# Shaping a nanobody against Acinetobacter TusB/DsrH

The nanobody covers a mixed surface on the sulfur relay protein TusB/DsrH from Acinetobacter: an acidic helical face with an exposed leucine, neighbouring strands, and polar loops that include the lysine-rich N-terminus.

Target sequence: MNKKTLIIIQAPYSNLAKVWSELYQFALVDDPIVIMGEALLTVPDEIFNNYRNIYCLDSDVNLLNQTNHTQINILQYSDFADLILEFNHCITLK

Starting nanobody: EVQLVESGGGLVQPGGSLRLSCAASGFTFNLYSMGWFRQAPGQEREFVALIDSRSGDTDYSDSARGRFTISRDNAKNTVYLQMNSLKPEDTGVYFCAAIFSTATRDEDEYDYWGQGTQVTVSS

The two are predicted to dock like this:
């Protein structure tokens, strides 16, 4: 049984510090984390150090820099939609 | 319901070949890395081969390298293990396993497991 939580980061720039703090309290190393929009511009190093399965959507690829490009996996939007349907535990942090 | 169903096991003479198949259903197959593990009676289950979902990279145990080939067909939701030059020490139950995203040799990390298929290499 897959016990992982699908975690979606949709927070605006002004709320990211709170969102990262909440994430650190419950997320497991192998939980898939999908980071969306402007959150991709300022991903803390702690995210890359603590979590193994970090994604962005293909529509957001142009927001990635050199560091993020090597540490963030690109997720096709259709696969993202399928994952939402597959996972019993989905959490969105806004 | 998630299912991994192995097939293709059987009795074969040393030096022979077998091709194992693992048909998957109930999860987003193309996002899962796949592994093969085996267990002989009275032994711990051991890593045999893996194929990573993102890179397509493969890795093998020392005993499998050069003789076994893992491959996958995402259109058929199936992973394969081609086993050549089989030896009596390859005898055991072979399990297919799936892990979300990145493949690993660590069996404890795998999310889904099949029931196994018996491979017996005997002269």
């Amino acid at each position: 049984m897959n016990k992982k939580t699908l975690i979606i980061i949709q927070a605006p720039y002004s709320n990211l510090a709170k969102v990262w703090s909440e994430l650190y309290q419950f997320a497991l190393v192998d939980d898939p984390i999908v980071i969306m929009g402007e959150a991709l511009l300022t991903v803390p190093d702690e995210i890359f150090n603590n979590y193994r399965n970090i994604y962005c959507l293909d529509s957001d690829v142009n927001l990635l820099n050199q560091t993020n490009h090597t540490q963030i996996n690109i997720l096709q939007y259709s696969d993202f939609a399928d994952l939402i349907l597959e996972f019993n535990h989905c959490i969105t942090l806004k | 319901e998630v299912q991994l169903v192995e097939s293709g096991g059987g009795l074969v003479q040393p030096g022979g070949s077998l091709r194992l198949s693992c048909a998957a259903s109930g999860f987003t197959f193309n996002l899962y890395s796949m592994g093969w593990f085996r267990q002989a009676p009275g032994q711990e289950r051991e890593f045999v081969a893996l194929i990573d979902s993102r890179s397509g990279d493969t890795d093998y145990s020392d005993s499998a390298r050069g003789r076994f080939t893992i491959s996958r067909d995402n259109a058929k939701n199936t992973v394969y293990l081609q086993m050549n030059s089989l030896k009596p020490e390859d005898t055991g139950v072979y399990f297919c396993a799936a892990i979300f995203s990145t493949a690993t040799r660590d069996e404890d990390e795998y999310d889904y497991w099949g029931q196994g298929t018996q491979v017996t290499v005997s002269s």

All structures and outcomes here come from computer prediction, and none is measured in an assay. Residues are numbered sequentially along each chain, not by an antibody scheme. Each round makes its swaps in the current lead, the best nanobody so far.

## Round 1: S101F

Problem: S101 in CDR3 hydrogen-bonds to target N53. What does S101F do?

Solution: Predicted affinity falls, and the starting design stays. The variant cannot be placed reliably on the target. Phenylalanine lacks serine's hydroxyl and may be too large for this polar spot.

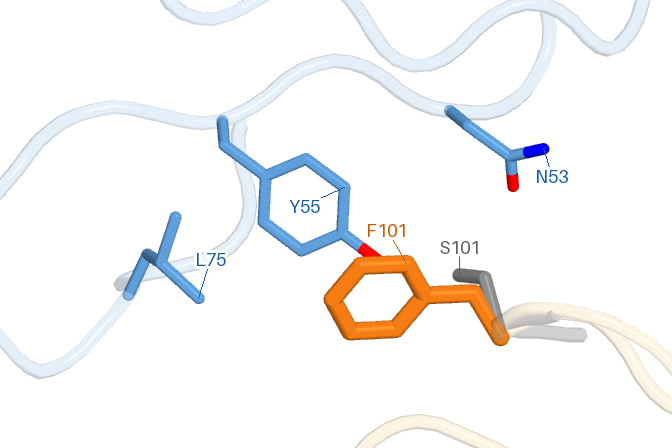
S101F is laid onto the earlier design's pose, with the old side chain gray, the new one orange, and target N53, Y55 and L75 blue. Only one of the repeated predictions is pictured each time, with dashes for its possible hydrogen bonds; the text goes by what most predictions agree on, which may be fewer bonds.

## Round 2: T28V

Problem: What happens when T28V replaces a hydroxyl with a methyl group in CDR1?

Solution: Predicted binding is stronger, making this the current lead. Threonine's side-chain hydrogen bond to target E86 goes, but the backbone bond remains, and valine nestles against target D79, D82 and L83. Nonpolar packing along this helix apparently outweighs the lost bond.

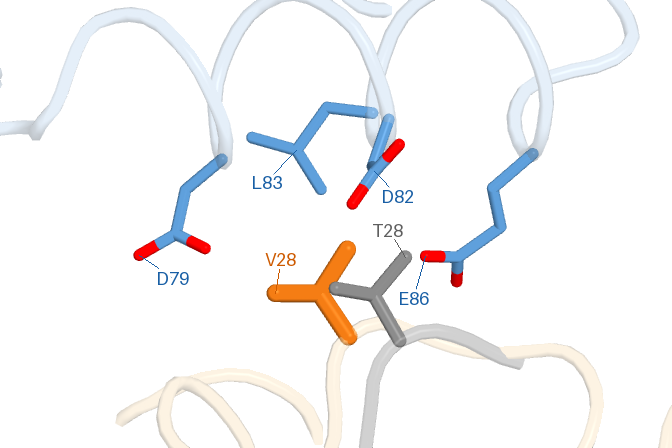
T28V is shown with target D79, D82, L83 and E86.

## Round 3: N30H

Problem: N30 in CDR1 hydrogen-bonds to target D79. How does N30H fare?

Solution: The swap is expected to help and is carried forward. Histidine keeps the bond and also rests against D79, although binder L31 loses touch with target L75. The ring probably adds contact surface while still satisfying the carboxylate.

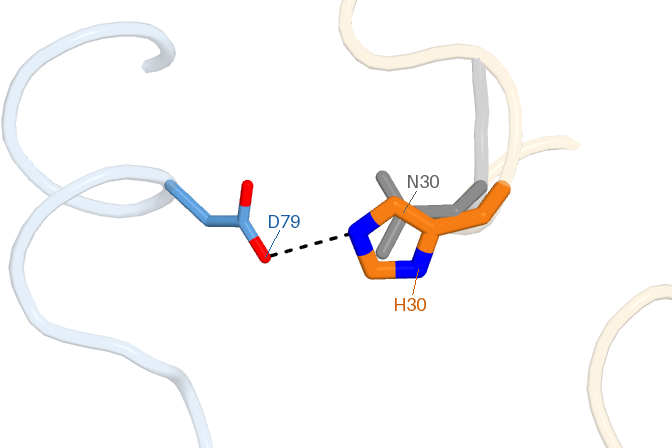
N30H is shown beside target D79.

## Round 4: F100M and D111I

Problem: What follows from making F100M and D111I together in CDR3?

Solution: Predicted affinity is lower, so both are dropped. Methionine retains the ring's contacts with target P32, N53, Y55 and L83, but not K4. Isoleucine gives up aspartate's contact with target N2 and replaces its salt bridge to K4 with packing. Binder Y32 and Y112 also let go of N2. Gains elsewhere, including a salt bridge from binder E109 to target R52, do not appear to compensate. Neither swap can be blamed alone.

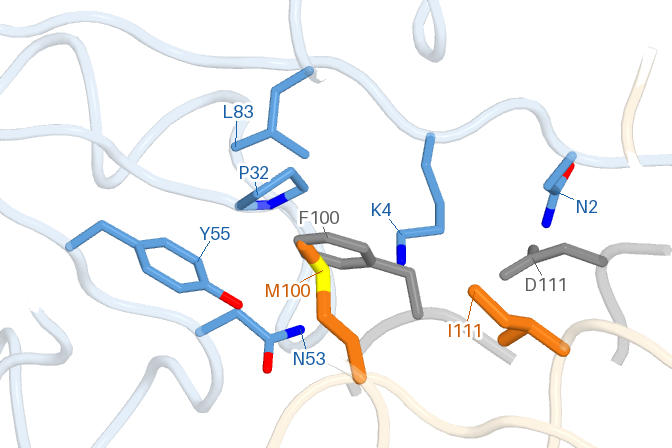
F100M and D111I appear with target N2, K4, P32, N53, Y55 and L83.

## Round 5: Y32N

Problem: How does the smaller side chain of Y32N do in CDR1?

Solution: Predicted binding is weaker, and tyrosine stays. Y32 hydrogen-bonds to target N2 and E86 and leans on E86, whereas asparagine only grazes E86. It seems too short to engage that glutamate, though binder D111 gains a backbone bond to target M1.

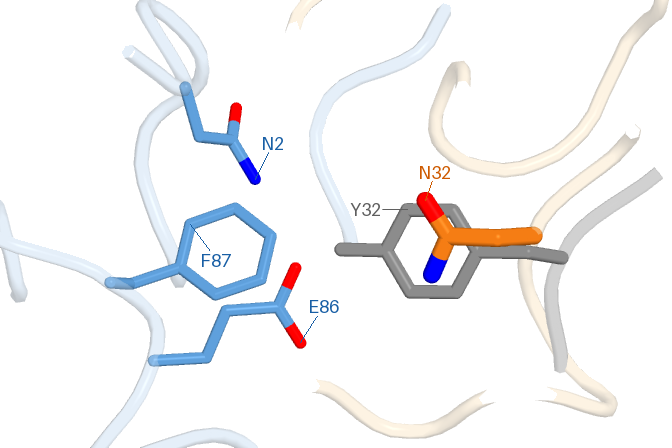
Y32N is shown with target N2, E86 and F87.

## Round 6: D111K

Problem: What does reversing a CDR3 charge with D111K do?

Solution: Predicted affinity falls sharply, and the swap is discarded. Aspartate touches target N2 and pairs with target K4, while the lysine variant has no dependable placement. Repulsion from the target's lysine-rich N-terminus is a plausible cause.

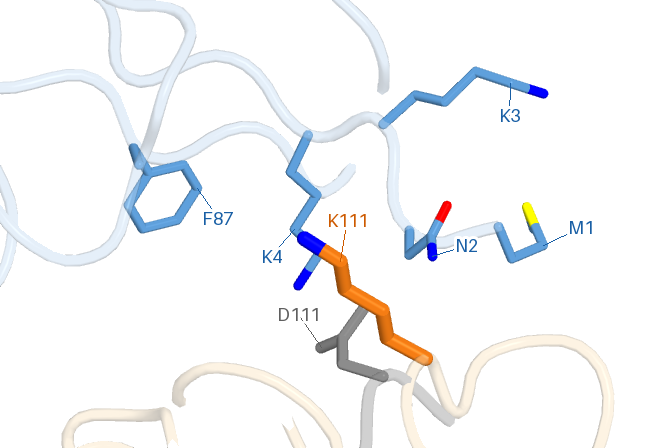
D111K appears with target M1, N2, K3, K4 and F87.

## Round 7: R54Y

Problem: Does an aromatic ring suit CDR2, as in R54Y?

Solution: This swap is expected to hurt, so arginine remains. Its hydrogen bonds to target N53 and the backbone of target R52 give way to tyrosine packing against target N73. A rigid, bulky ring may fit this polar edge poorly.

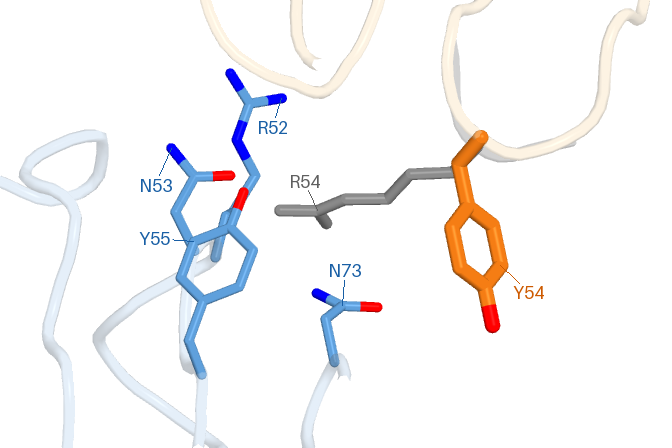
R54Y is shown with target R52, N53, Y55 and N73.

## Round 8: D111W

Problem: What if D111W puts a large aromatic side chain in CDR3?

Solution: Predicted affinity is lower, and the current lead holds. Tryptophan lies against target K4, D30 and F87, giving up the K4 salt bridge and the contact with target N2. Binder Y32 and Y112 also lose N2, and Y112 loses its bond to target E86. Binder L31 and R54 gain contacts, but the bulk seems to unsettle the grip near the target's N-terminus.

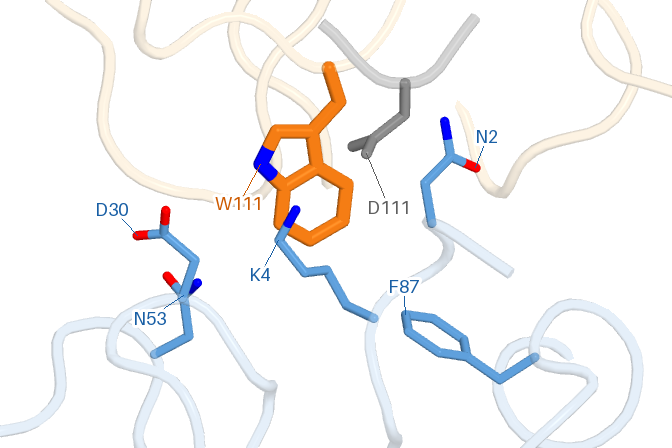
D111W appears with target N2, K4, D30, N53 and F87.

## Round 9: Y32R

Problem: What does Y32R do by bringing a positive charge near target E86?

Solution: Predicted binding is much weaker, and the swap is set aside. Tyrosine bonds to target N2 and E86, but no trustworthy complex emerges with arginine. A long, flexible cation may be a poor substitute for a polar ring, even beside an acid.

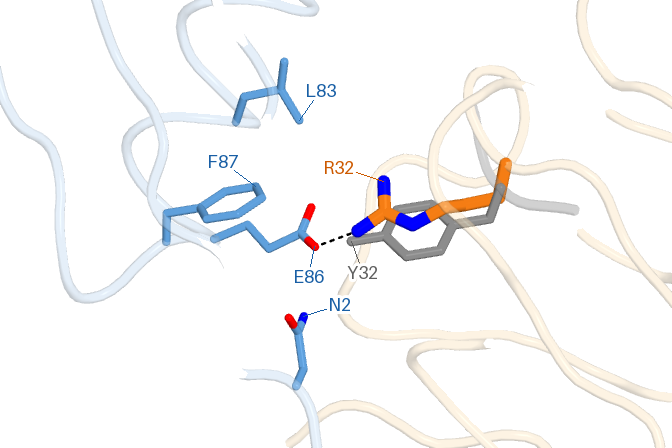
Y32R is shown with target N2, L83, E86 and F87.

## Round 10: G26N and Y32H

Problem: How do G26N and Y32H fare together in CDR1?

Solution: Predicted affinity rises, and both join the current lead. Position 26 makes no lasting target contact before or after. Histidine keeps the hydrogen bond to target E86 but loses tyrosine's packing there and its bond to target N2. Meanwhile, binder D111 gains a backbone bond to target M1, and binder Y112 settles against E86. A smaller ring may let CDR3 sit closer, but the two swaps' contributions cannot be separated.

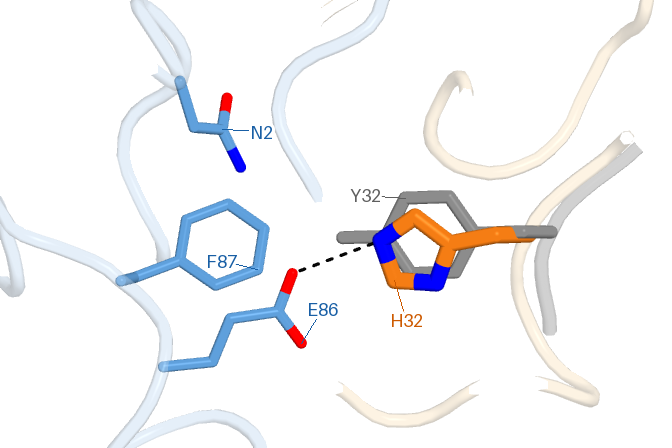
Y32H appears with target N2, E86 and F87.

## Round 11: R54K and F100Y

Problem: What comes of pairing R54K in CDR2 with F100Y in CDR3?

Solution: Predicted affinity is about the same, and neither is kept. Lysine bonds to the backbone of target R52 instead of to N53. Tyrosine hydrogen-bonds to target Y55 but leaves target L83. Binder T102 gains bonds to target D30 and R52, while binder F27 and V28 lose target E86 and binder D111 loses its salt bridge. These changes may roughly cancel.

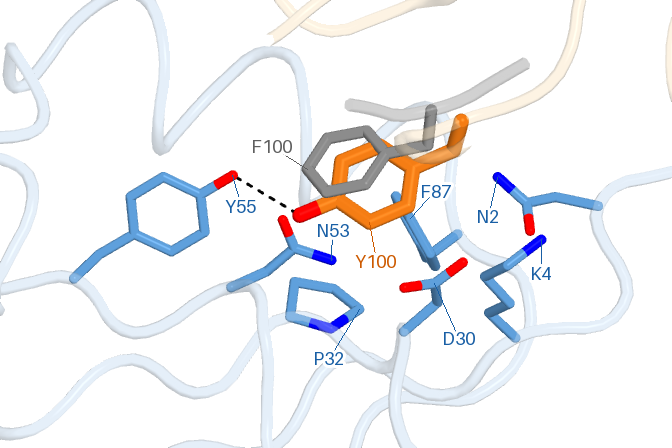
F100Y is shown with target N2, K4, D30, P32, N53, Y55 and F87.

## Round 12: R54K

Problem: What does R54K do alone?

Solution: Predicted binding is essentially unchanged, so the current lead stays. Arginine's hydrogen bond to target N53 disappears, and lysine merely brushes target R52, N53 and N73. That bond seems to contribute little.

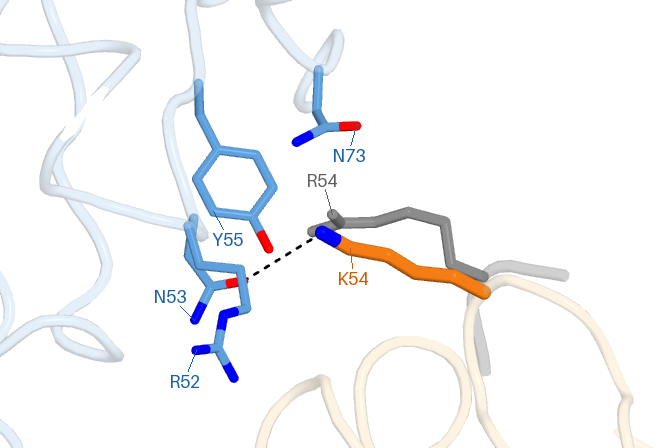
R54K appears with target R52, N53, Y55 and N73.

## Round 13: F100V and Y112Q

Problem: How does CDR3 respond when F100V and Y112Q replace aromatic rings?

Solution: Predicted affinity is far lower, and both are rejected. In the current lead, F100 sits among target K4, P32, N53, Y55, L83 and F87, while Y112 touches and bonds to target N2 and E86. The variant's position on the target is uncertain. Lost ring surface is a likely cause, though either swap could be responsible.

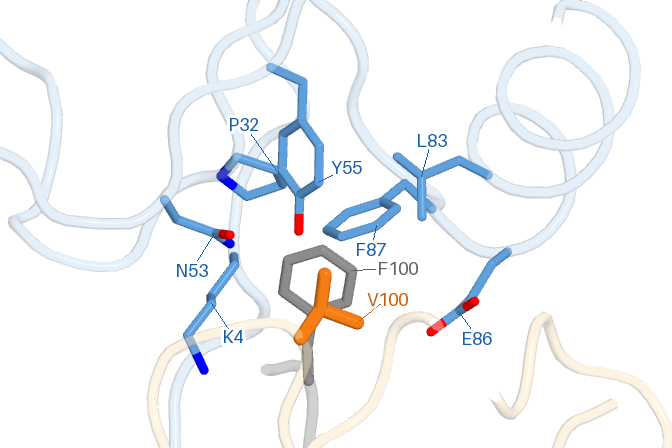
F100V is shown with target K4, P32, N53, Y55, L83, E86 and F87.

## Round 14: D111S

Problem: What happens with the small, neutral side chain of D111S?

Solution: Predicted affinity holds about level, and aspartate is retained. Serine only skims target M1 and N2, losing the backbone bond to M1 and the salt bridge to K4. Binder T102 gains bonds to target D30 and R52, while binder V28 and F100 shed some contacts. The salt bridge thus looks dispensable, suggesting that bulk or positive charge is the greater difficulty here.

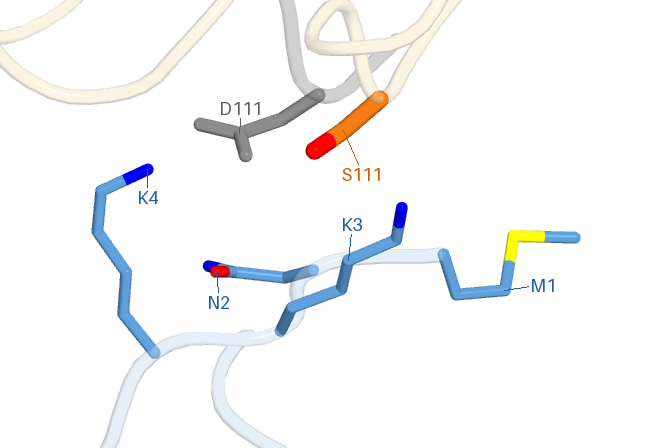
D111S appears with target M1, N2, K3 and K4.

## Round 15: L31I and H32F

Problem: What do the adjacent CDR1 swaps L31I and H32F do?

Solution: The pair is expected to hurt badly and is not carried forward. L31 contacts target L83 and H32 bonds to target E86, but the variant yields no reliable arrangement. Phenylalanine cannot supply that bond, and isoleucine's branching may alter the packing. Either or both could matter.

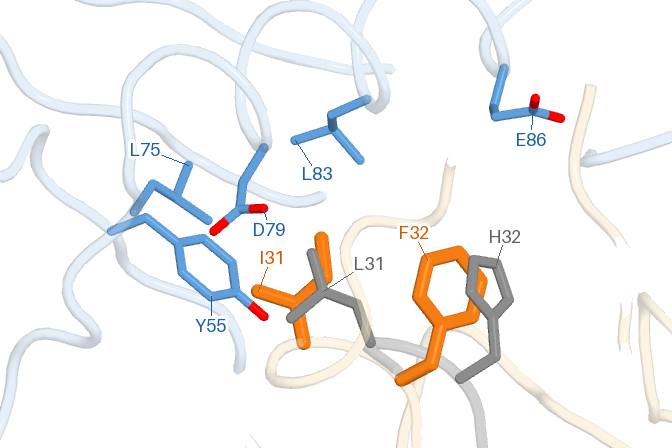
L31I and H32F are shown with target Y55, L75, D79, L83 and E86.

## Round 16: F100R

Problem: How does F100R fare, trading a ring for a positive charge?

Solution: Predicted binding is far weaker, so phenylalanine stays. The variant's contacts cannot be read with confidence. Arginine probably suits neither the nonpolar surface that F100 covers, around target P32, Y55, L83 and F87, nor the charge of target K4.

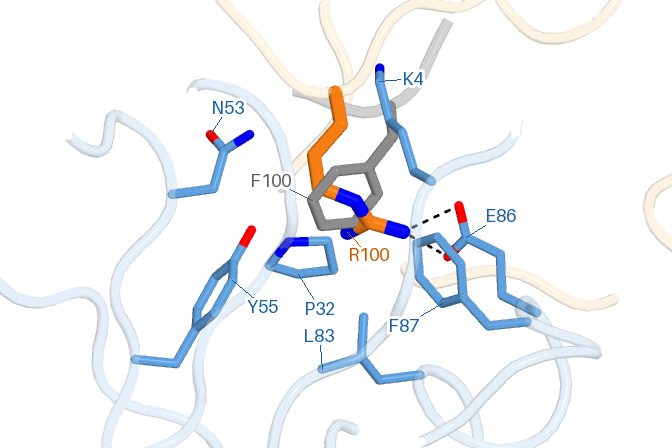
F100R appears with target K4, P32, N53, Y55, L83, E86 and F87.

## Round 17: R54N

Problem: What does shortening a CDR2 side chain with R54N do?

Solution: Predicted affinity hardly moves, and the current lead remains. Asparagine loses the bond to target N53 and finds no consistent partner, again suggesting that position 54 is peripheral.

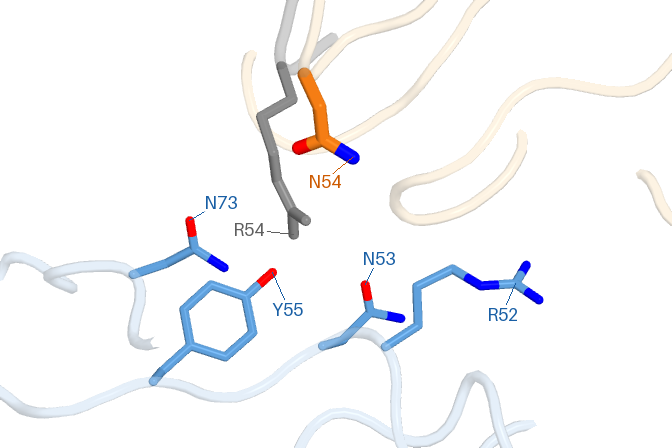
R54N is shown with target R52, N53, Y55 and N73.

## Round 18: F27Y

Problem: F27 in CDR1 rests against target E86. What does the added hydroxyl of F27Y do?

Solution: Predicted affinity falls steeply, and the swap is dropped. Tyrosine reaches target D82 and L85 as well as E86, but binder V28 loses its backbone bond to E86 and binder L31 leaves target L83. The extra reach may come at the cost of displacing the loop.

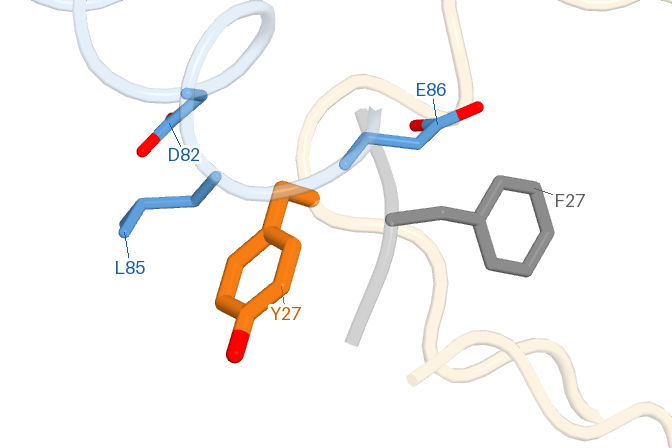
F27Y appears with target D82, L85 and E86.

## Round 19: V28H

Problem: How does V28H do, offering histidine to the acidic helix?

Solution: Predicted binding is much weaker, and valine stays. V28 fits against target D79, D82 and L83 with its backbone bonded to E86, whereas the variant has no convincing placement. Histidine may be too large for a spot that accommodates threonine and valine.

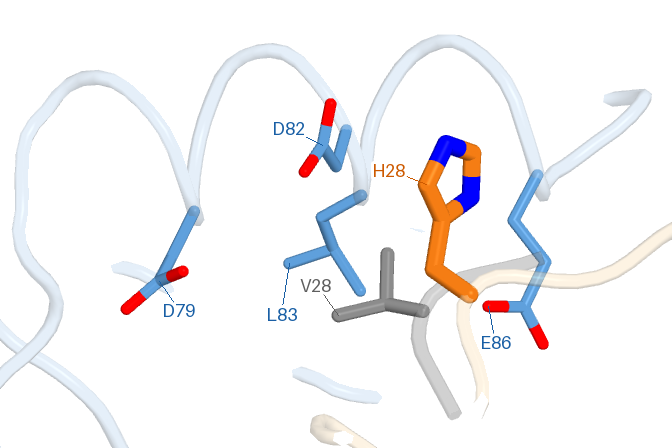
V28H is shown with target D79, D82, L83 and E86.

## The design with G26N, T28V, N30H and Y32H

The best design overall comes from round 10. Its predicted affinity is far higher than the starting nanobody's, and its interface is modelled with moderate confidence.

Final nanobody: EVQLVESGGGLVQPGGSLRLSCAASNFVFHLHSMGWFRQAPGQEREFVALIDSRSGDTDYSDSARGRFTISRDNAKNTVYLQMNSLKPEDTGVYFCAAIFSTATRDEDEYDYWGQGTQVTVSS

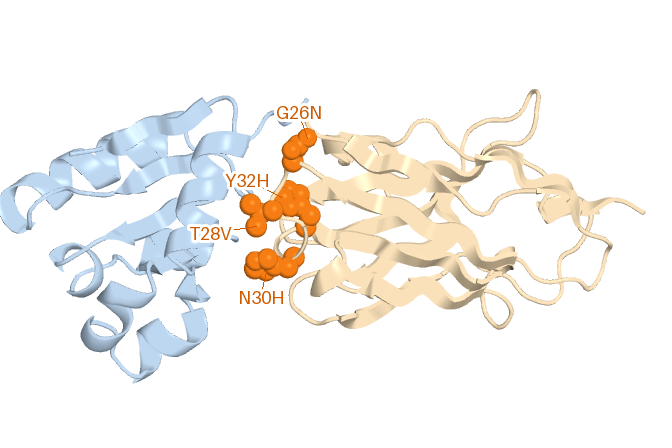
The whole final complex shows the target in pale blue, the binder in pale orange, and the side chains that differ from the start as orange spheres.

## What this target wants

Along the target's acidic helix, the predictions favor a closely fitted CDR1. That means a compact, nonpolar V28 against target L83, a histidine at 30 that both touches and bonds to target D79, and a hydrogen-bonding ring at 32 facing target E86. Histidine does best at 32, though it is tested only alongside G26N. Binder F27 and L31 complete the packing.

In CDR3, the predictions favor an aromatic ring at 100 over target P32 and Y55, and a small, polar S101 near target N53. Aspartate or serine suits 111, beside the target's N-terminus. Binder Y112 links target N2 and E86, although it is never changed alone. In CDR2, position 54 accepts arginine, lysine or asparagine about equally.

The predictions argue against tyrosine at binder positions 27 and 54, histidine at 28, asparagine at 32, large rings at 101 and 111, and positive side chains at 32, 100 and 111.